The target was the bacterial UPF0102 protein SapgrDRAFT_0318, possibly a single domain of it.

Target sequence: MAKHHKIGILGEKMALEYLLKQGYQLKAKNWRYGRAEIDLVVFKENILVFVEVKTRKNAAFGPPELAVTQKKQQLLFEAAAAYMHAENYEEEIRFDVIAIQLSAHEAIKHFEDAFFPIWDGNTN

Starting nanobody, numbered sequentially like the target: EVQLVESGGGLVQTGDSLRLSCAASGSDLRYHLMAWFRQAPGKQRELVARVIGKVRKYYADFAKVRFTISRDTAKQTVYLQMSSLRPEDTAVYYCAVLYGGDTYWGQGTQVTVSS

All structures were computed, and every change in binding reflects a model's assessment of the interface rather than a measurement.

## Round 1: I52T, R56K

In the binder's CDR2, I52T replaced an isoleucine lying against target Phe77, Ile93, Phe95 and Phe116, while R56K replaced an arginine paired with target Asp113. The variant was predicted to bind far less strongly than its parent, the starting design. It could not be placed reliably, perhaps because threonine was too small and polar for that hydrophobic patch.

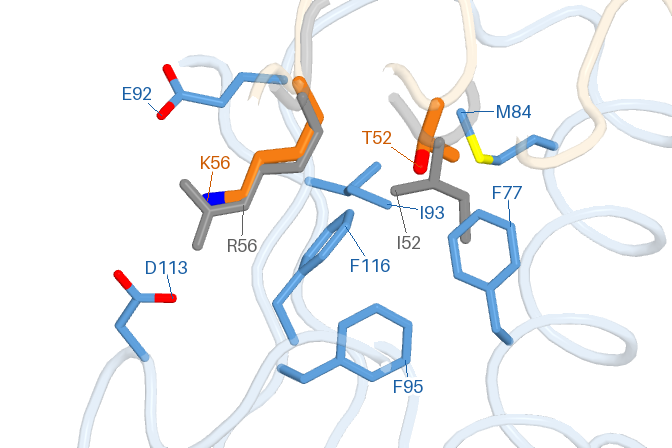
I52T and R56K near target Phe77, Ile93 and Asp113, with old side chains gray, new ones orange and target residues blue. Each close-up shows one of several predicted models, with close polar atoms joined by dashes; the text goes by what most predictions agree on, which may be fewer bonds.

## Round 2: H32K, I52F, T103L

H32K changed a CDR1 contact with target Ala81, I52F enlarged the residue on the hydrophobic patch, and T103L changed a CDR3 threonine hydrogen-bonded to the target's Gly121 backbone. Set against the parent, the variant was a weaker predicted binder. Binder Lys32 paired with target Glu78 and Phe52 reached additional helix residues, but lost contacts with target Asp120 and Gly121 may have outweighed these gains.

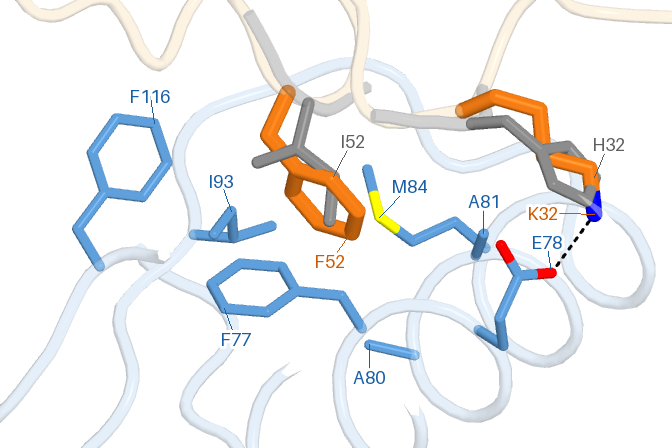
I52F and H32K near target Phe77, Glu78 and Met84.

## Round 3: H32S, V55Y

H32S shortened the histidine on target Ala81, and V55Y enlarged a CDR2 valine beside target Glu91 and Glu92. Together they were predicted to leave the nanobody a poorer binder. Both new residues only grazed the target, and binder Tyr31 traded its hydrogen bond to target Glu90 for one to Asn88, suggesting a looser fit.

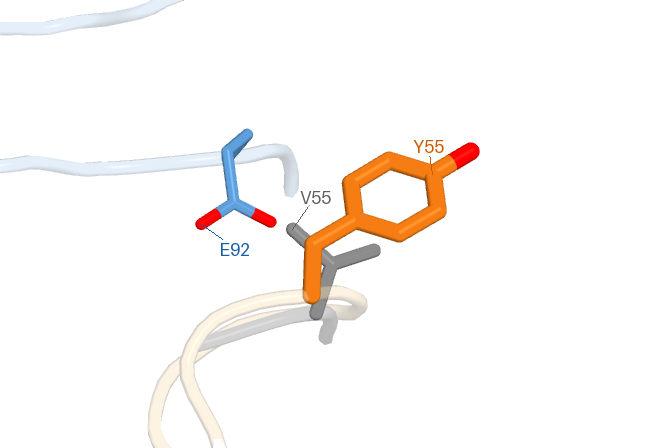
V55Y near target Glu92, with the parent laid onto the new pose.

## Round 4: D28L, Y58Q, L98V

D28L removed a CDR1 hydrogen-bond partner of target His85, Y58Q a CDR2 ring on target Phe116, and L98V a CDR3 leucine touching target Gln74 and Trp119. In predicted binding, this was a step backward. No dependable complex emerged, so the cause remained unclear.

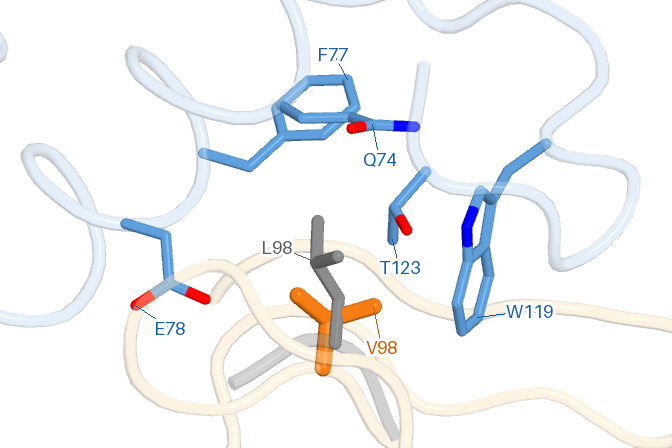
L98V near target Gln74 and Trp119, with the variant laid onto the parent's pose.

## Round 5: D28S, R50D, I52Y

D28S shortened the partner of target His85, R50D reversed the charge of a CDR2 residue bonded to the target backbone at Phe116 and Pro117, and I52Y put a phenol on the hydrophobic patch. The variant was predicted to bind more strongly and became the parent.

Binder Ser28 scarcely reached target His85, and Asp50 settled against target Ile118. Binder Tyr52 covered target Phe77, Met84, Ile93, Phe95 and Pro117 while hydrogen-bonding to the helix backbone at Phe77 and Ala81. Its hydroxyl, absent from the earlier phenylalanine, plausibly helped, although no substitution was tested alone.

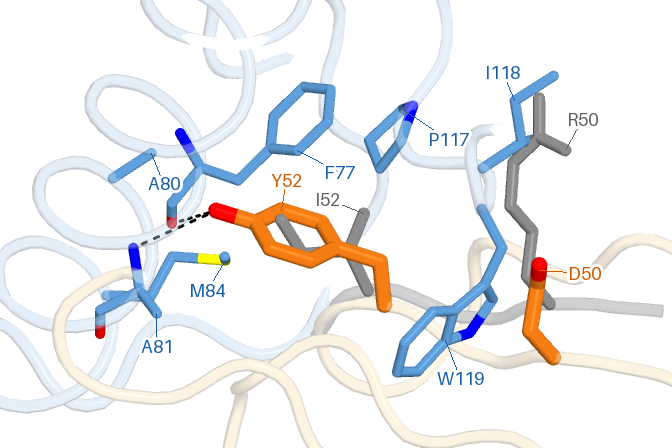
I52Y and R50D near target Phe77, Ala81 and Ile118.

## Round 6: D50V, Y52G, G53E

Within CDR2, D50V replaced the aspartate on target Ile118, Y52G removed the ring from the hydrophobic patch, and G53E added charge where the binder brushed target Met84. The variant was a much weaker predicted binder than the parent. The pose shifted and none of the new residues made firm contact, probably in part because glycine left the patch unfilled.

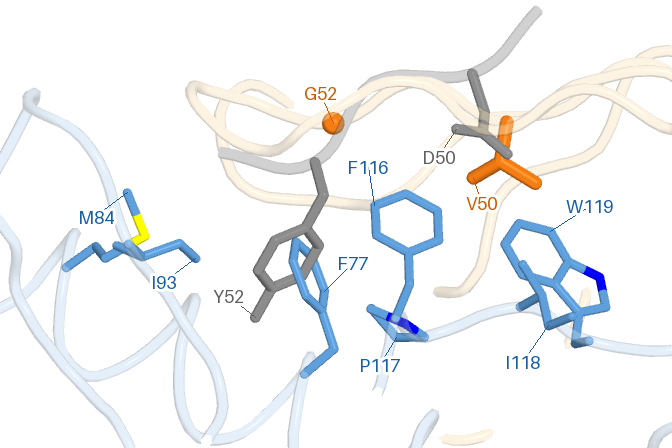
Y52G and D50V near target Phe77, Ile93 and Ile118.

## Round 7: S28T, L98G, Y99F

S28T and Y99F altered residues marginally touching target His85 and Glu78, respectively, while L98G removed the side chain on target Gln74 and Trp119. The predicted result was a poorer binder. Binder Thr28 and Gly98 offered little contact. Phe99 moved onto target Ala81, Ile93 and Pro117, apparently competing with binder Tyr52, which lost much of its hold on the helix.

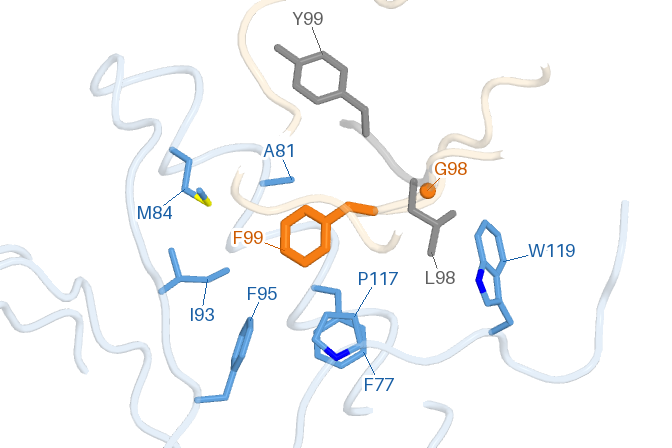
Y99F and L98G near target Ala81, Ile93 and Trp119, with the parent laid onto the new pose.

## Round 8: Y31S, Y52H, L98S

Y31S replaced a CDR1 tyrosine that lay on target Ala81, Met84 and His85 and bonded to Glu90. Y52H changed the ring on the hydrophobic patch, and L98S the leucine on target Trp119. In predicted binding, this was a large step backward. The binder found no reliable position, plausibly because three packing residues had become smaller and more polar.

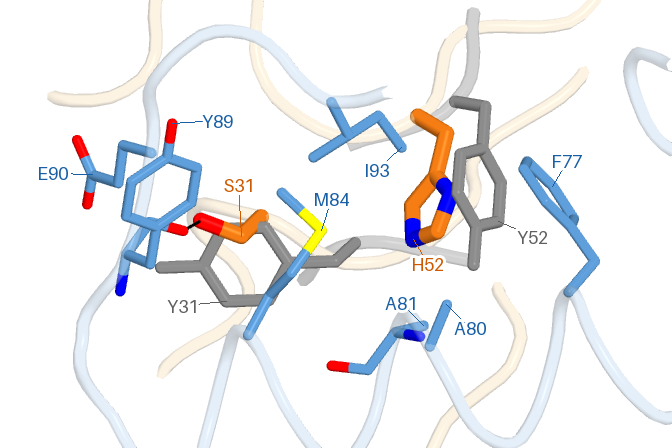
Y52H and Y31S near target Phe77, Met84 and Glu90.

## Round 9: L98A, G100T

In CDR3, L98A trimmed the leucine on target Gln74 and Trp119, and G100T added a side chain where the backbone bonded to target Glu78. The variant was expected to bind more strongly and was carried forward. Binder Ala98 kept only the tryptophan contact, and Thr100 preserved the backbone bond. The contacts did not explain the gain, though threonine may have stiffened the loop.

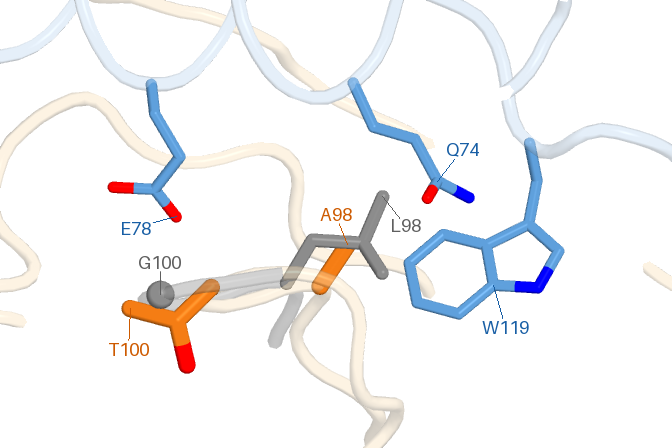
L98A and G100T near target Gln74, Glu78 and Trp119.

## Round 10: S28R, Y31W, T100N

S28R lengthened the serine near target His85, Y31W enlarged the tyrosine bonded to target Glu90, and T100N changed the residue bonded to target Glu78. Against the parent, this was a far weaker predicted binder. Binder Arg28 bonded to target His85, and Asn100 retained the backbone bond. Trp31 packed much as before but lacked the bond to target Glu90, a possible cause alongside binder His32 leaving target Ala81.

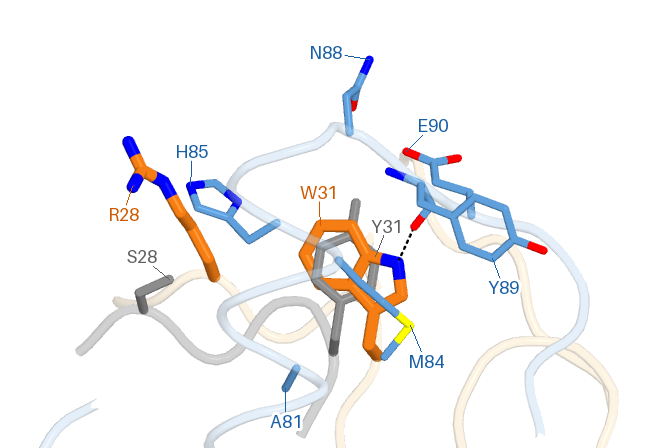
Y31W and S28R near target Met84, His85 and Glu90.

## Round 11: Y31R, Y52D, T100P

Y31R and Y52D put charges in place of both tyrosines on the target helix, and T100P replaced the threonine bonded to target Glu78. These were predicted to leave a much poorer binder. The pose changed: binder Arg31 paired with target Glu92 and Asp113 but approached the like-charged Arg94, while Pro100 occupied the patch that Asp52 had vacated. Aspartate was presumably ill suited to that nonpolar surface.

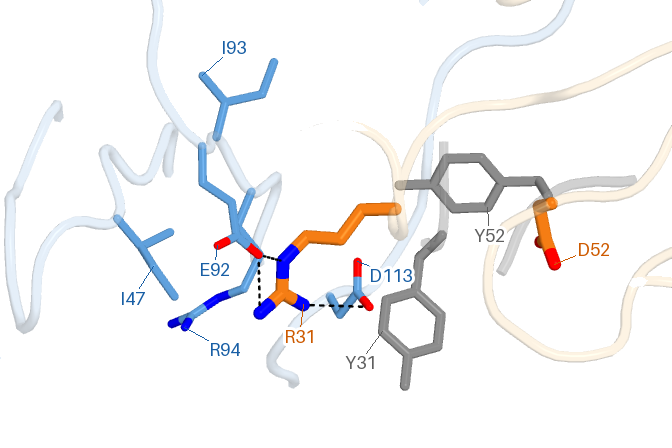
Y31R and Y52D with target Glu92, Arg94 and Asp113, the parent laid onto the new pose.

## Round 12: L33K, Y58M, A96S

L33K altered a CDR1 leucine spanning target Pro117, Ile118 and Trp119, Y58M the ring on Ile118, and A96S a CDR3 alanine on Trp119. Predicted binding took a large step backward. The model gave no trustworthy complex, perhaps because charge and polarity disturbed the nonpolar packing around the tryptophan.

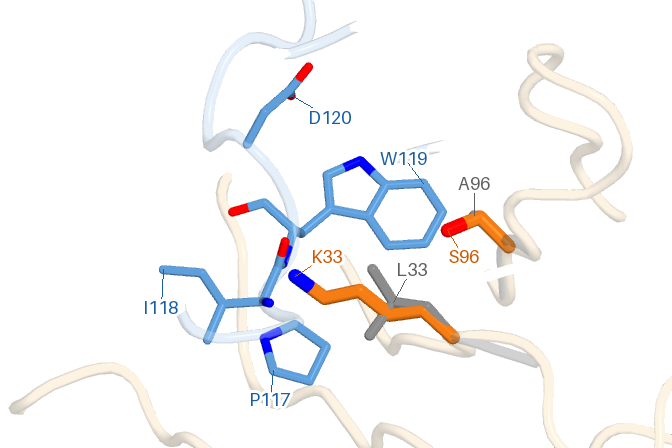
L33K and A96S near target Pro117 and Trp119, with the variant laid onto the parent's pose.

## Round 13: D50S, R56Y, V97I

D50S replaced an aspartate now bonded to the target's Trp119 backbone. R56Y replaced an arginine that paired with target Glu92 and Asp113 and bonded to the Ile93 backbone, and V97I enlarged a CDR3 residue skimming Trp119. The variant was predicted to bind less strongly. Binder Ser50 and Ile97 made only faint contact, and Tyr56 rested on target Ile93, Phe116 and Pro117. That packing probably failed to compensate for the lost hydrogen bonds.

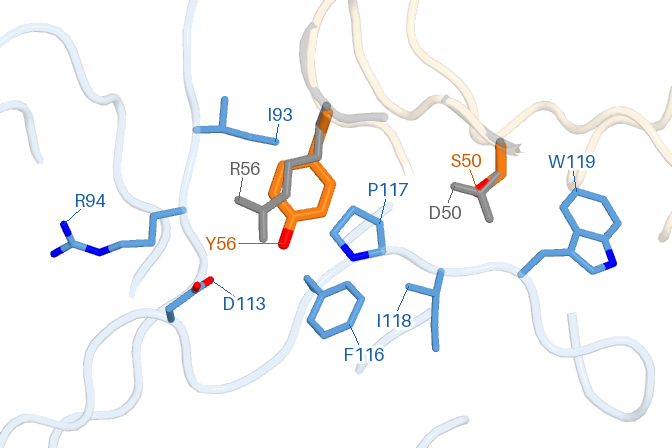
R56Y and D50S near target Ile93, Phe116 and Trp119.

## Round 14: L33W, D50V, R56V

L33W enlarged the leucine on target Pro117 to Trp119, while D50V and R56V replaced the residues bonded to the target backbone at Trp119 and Ile93. Relative to the parent, this was a much weaker predicted binder. Binder Trp33 lay on target Phe77 and Pro117 but missed Trp119, and the valines made little or no contact. Their inability to form side-chain hydrogen bonds likely contributed.

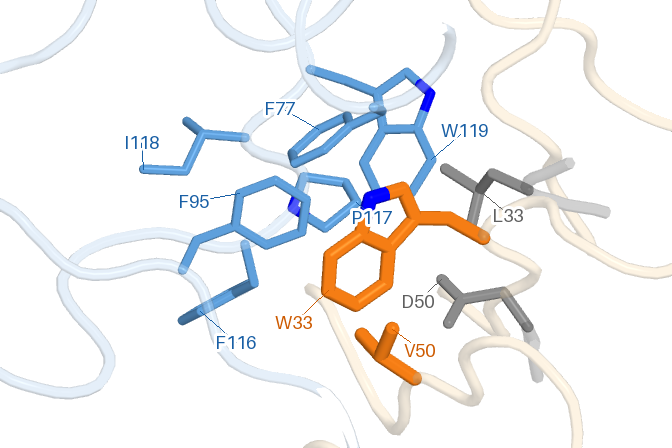
L33W and D50V near target Phe77, Pro117 and Trp119.

## Round 15: L33V, R56W

L33V shortened the leucine on target Pro117 to Trp119, and R56W exchanged the arginine on the Ile93 backbone for an indole. The pair was predicted to make a far poorer binder. Its placement was uncertain, leaving no contacts from which to explain the loss.

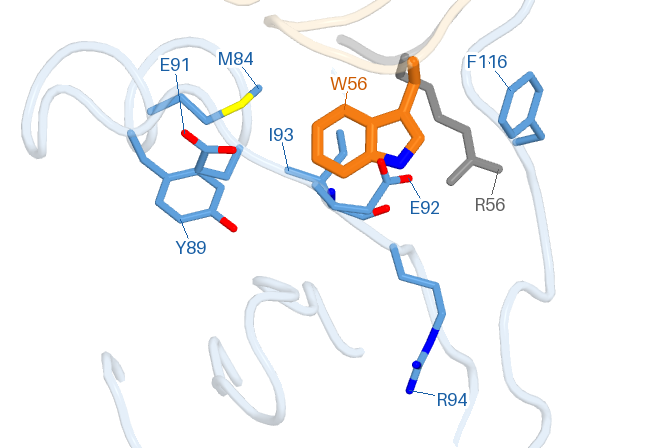
R56W near target Glu92, Ile93 and Phe116, with the variant laid onto the parent's pose.

## Round 16: D50E, Y99L

D50E extended the aspartate on target Trp119 by one methylene, and Y99L replaced the tyrosine grazing target Glu78. In predicted binding, this was a step backward. Binder Glu50 kept the backbone bond but packed on target Ile118, while Leu99 remained peripheral. Binder His32, Leu47 and Val55 lost contacts, suggesting a subtly disturbed fit.

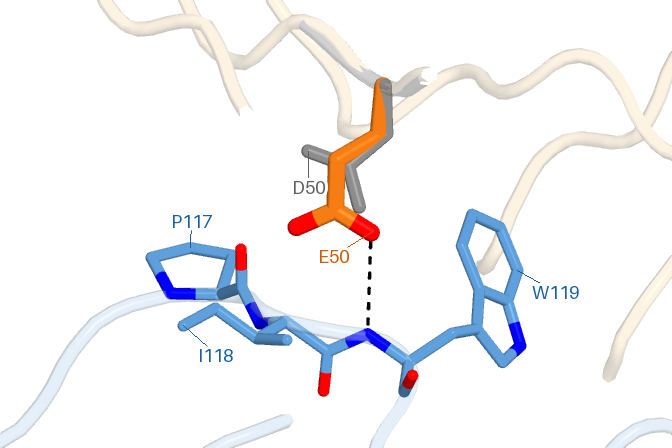
D50E near target Ile118 and Trp119.

## Round 17: L33A, R56N, Y58D

L33A trimmed the leucine on target Pro117 to Trp119, R56N removed the charge paired with target Glu92 and Asp113, and Y58D replaced the ring on target Ile118. The variant was predicted to bind more strongly and became the parent.

Binder Ala33 still touched target Pro117 and Trp119, and Asn56 kept the bond to the Ile93 backbone, whereas Asp58 made no lasting contact. Binder Asp50 now bonded to the side chain of target Trp119 instead of its backbone. Smaller neighbors may have seated the tryptophan better, and the arginine's salt bridges appeared dispensable in this combination.

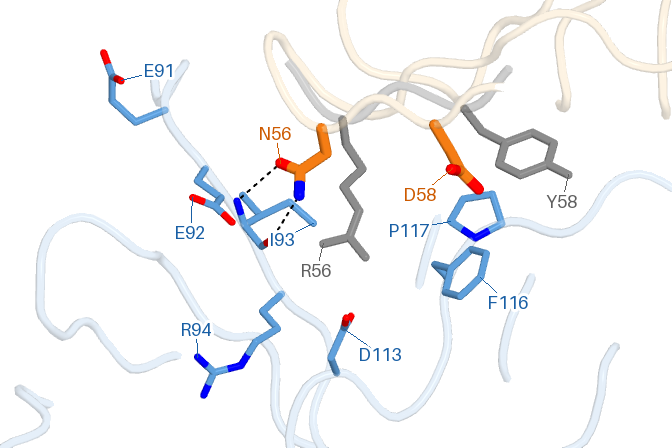
R56N and Y58D near target Glu92, Ile93 and Asp113.

## What the predictions favored

The best design combined D28S, L33A, R50D, I52Y, R56N, Y58D, L98A and G100T. It had a confidently modelled interface and far stronger predicted binding than the start.

Final sequence: EVQLVESGGGLVQTGDSLRLSCAASGSSLRYHAMAWFRQAPGKQRELVADVYGKVNKDYADFAKVRFTISRDTAKQTVYLQMSSLRPEDTAVYYCAVAYTGDTYWGQGTQVTVSS

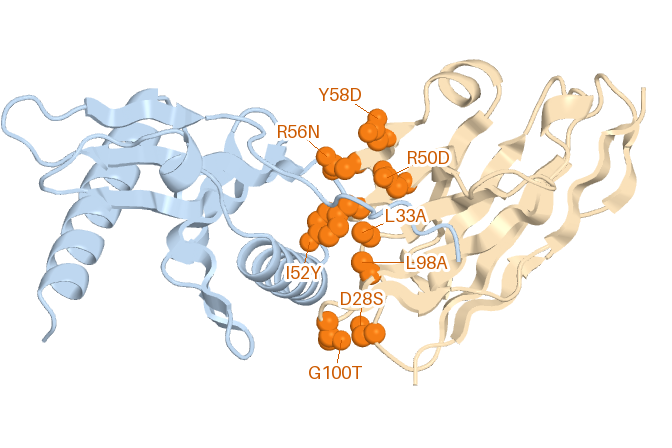
The final complex, with the target pale blue, the binder pale orange and side chains differing from the start as orange spheres.

Because substitutions came in groups, individual preferences remained inferences. The predictions favored two binder tyrosines: Tyr31 on the target helix at Ala81, Met84 and His85, bonded to Glu90, and Tyr52 on the hydrophobic patch, finally touching Ile93 and Pro117. Around target Trp119 they favored alanines at binder positions 33, 96 and 98, together with Phe37, Thr103 and a hydrogen-bonding Asp50.

Polar contacts completed the interface. Binder Asn56 met the target's Ile93 backbone, Lys54 paired with target Glu90, and His32 and the Thr100 backbone bonded to target Glu78.

The predictions argued against replacing either tyrosine, placing lysine or tryptophan at binder position 33, or putting valine or aromatic residues at 56. They favored small nonpolar side chains around the target's tryptophan and short hydrogen-bonding ones at binder positions 50 and 56.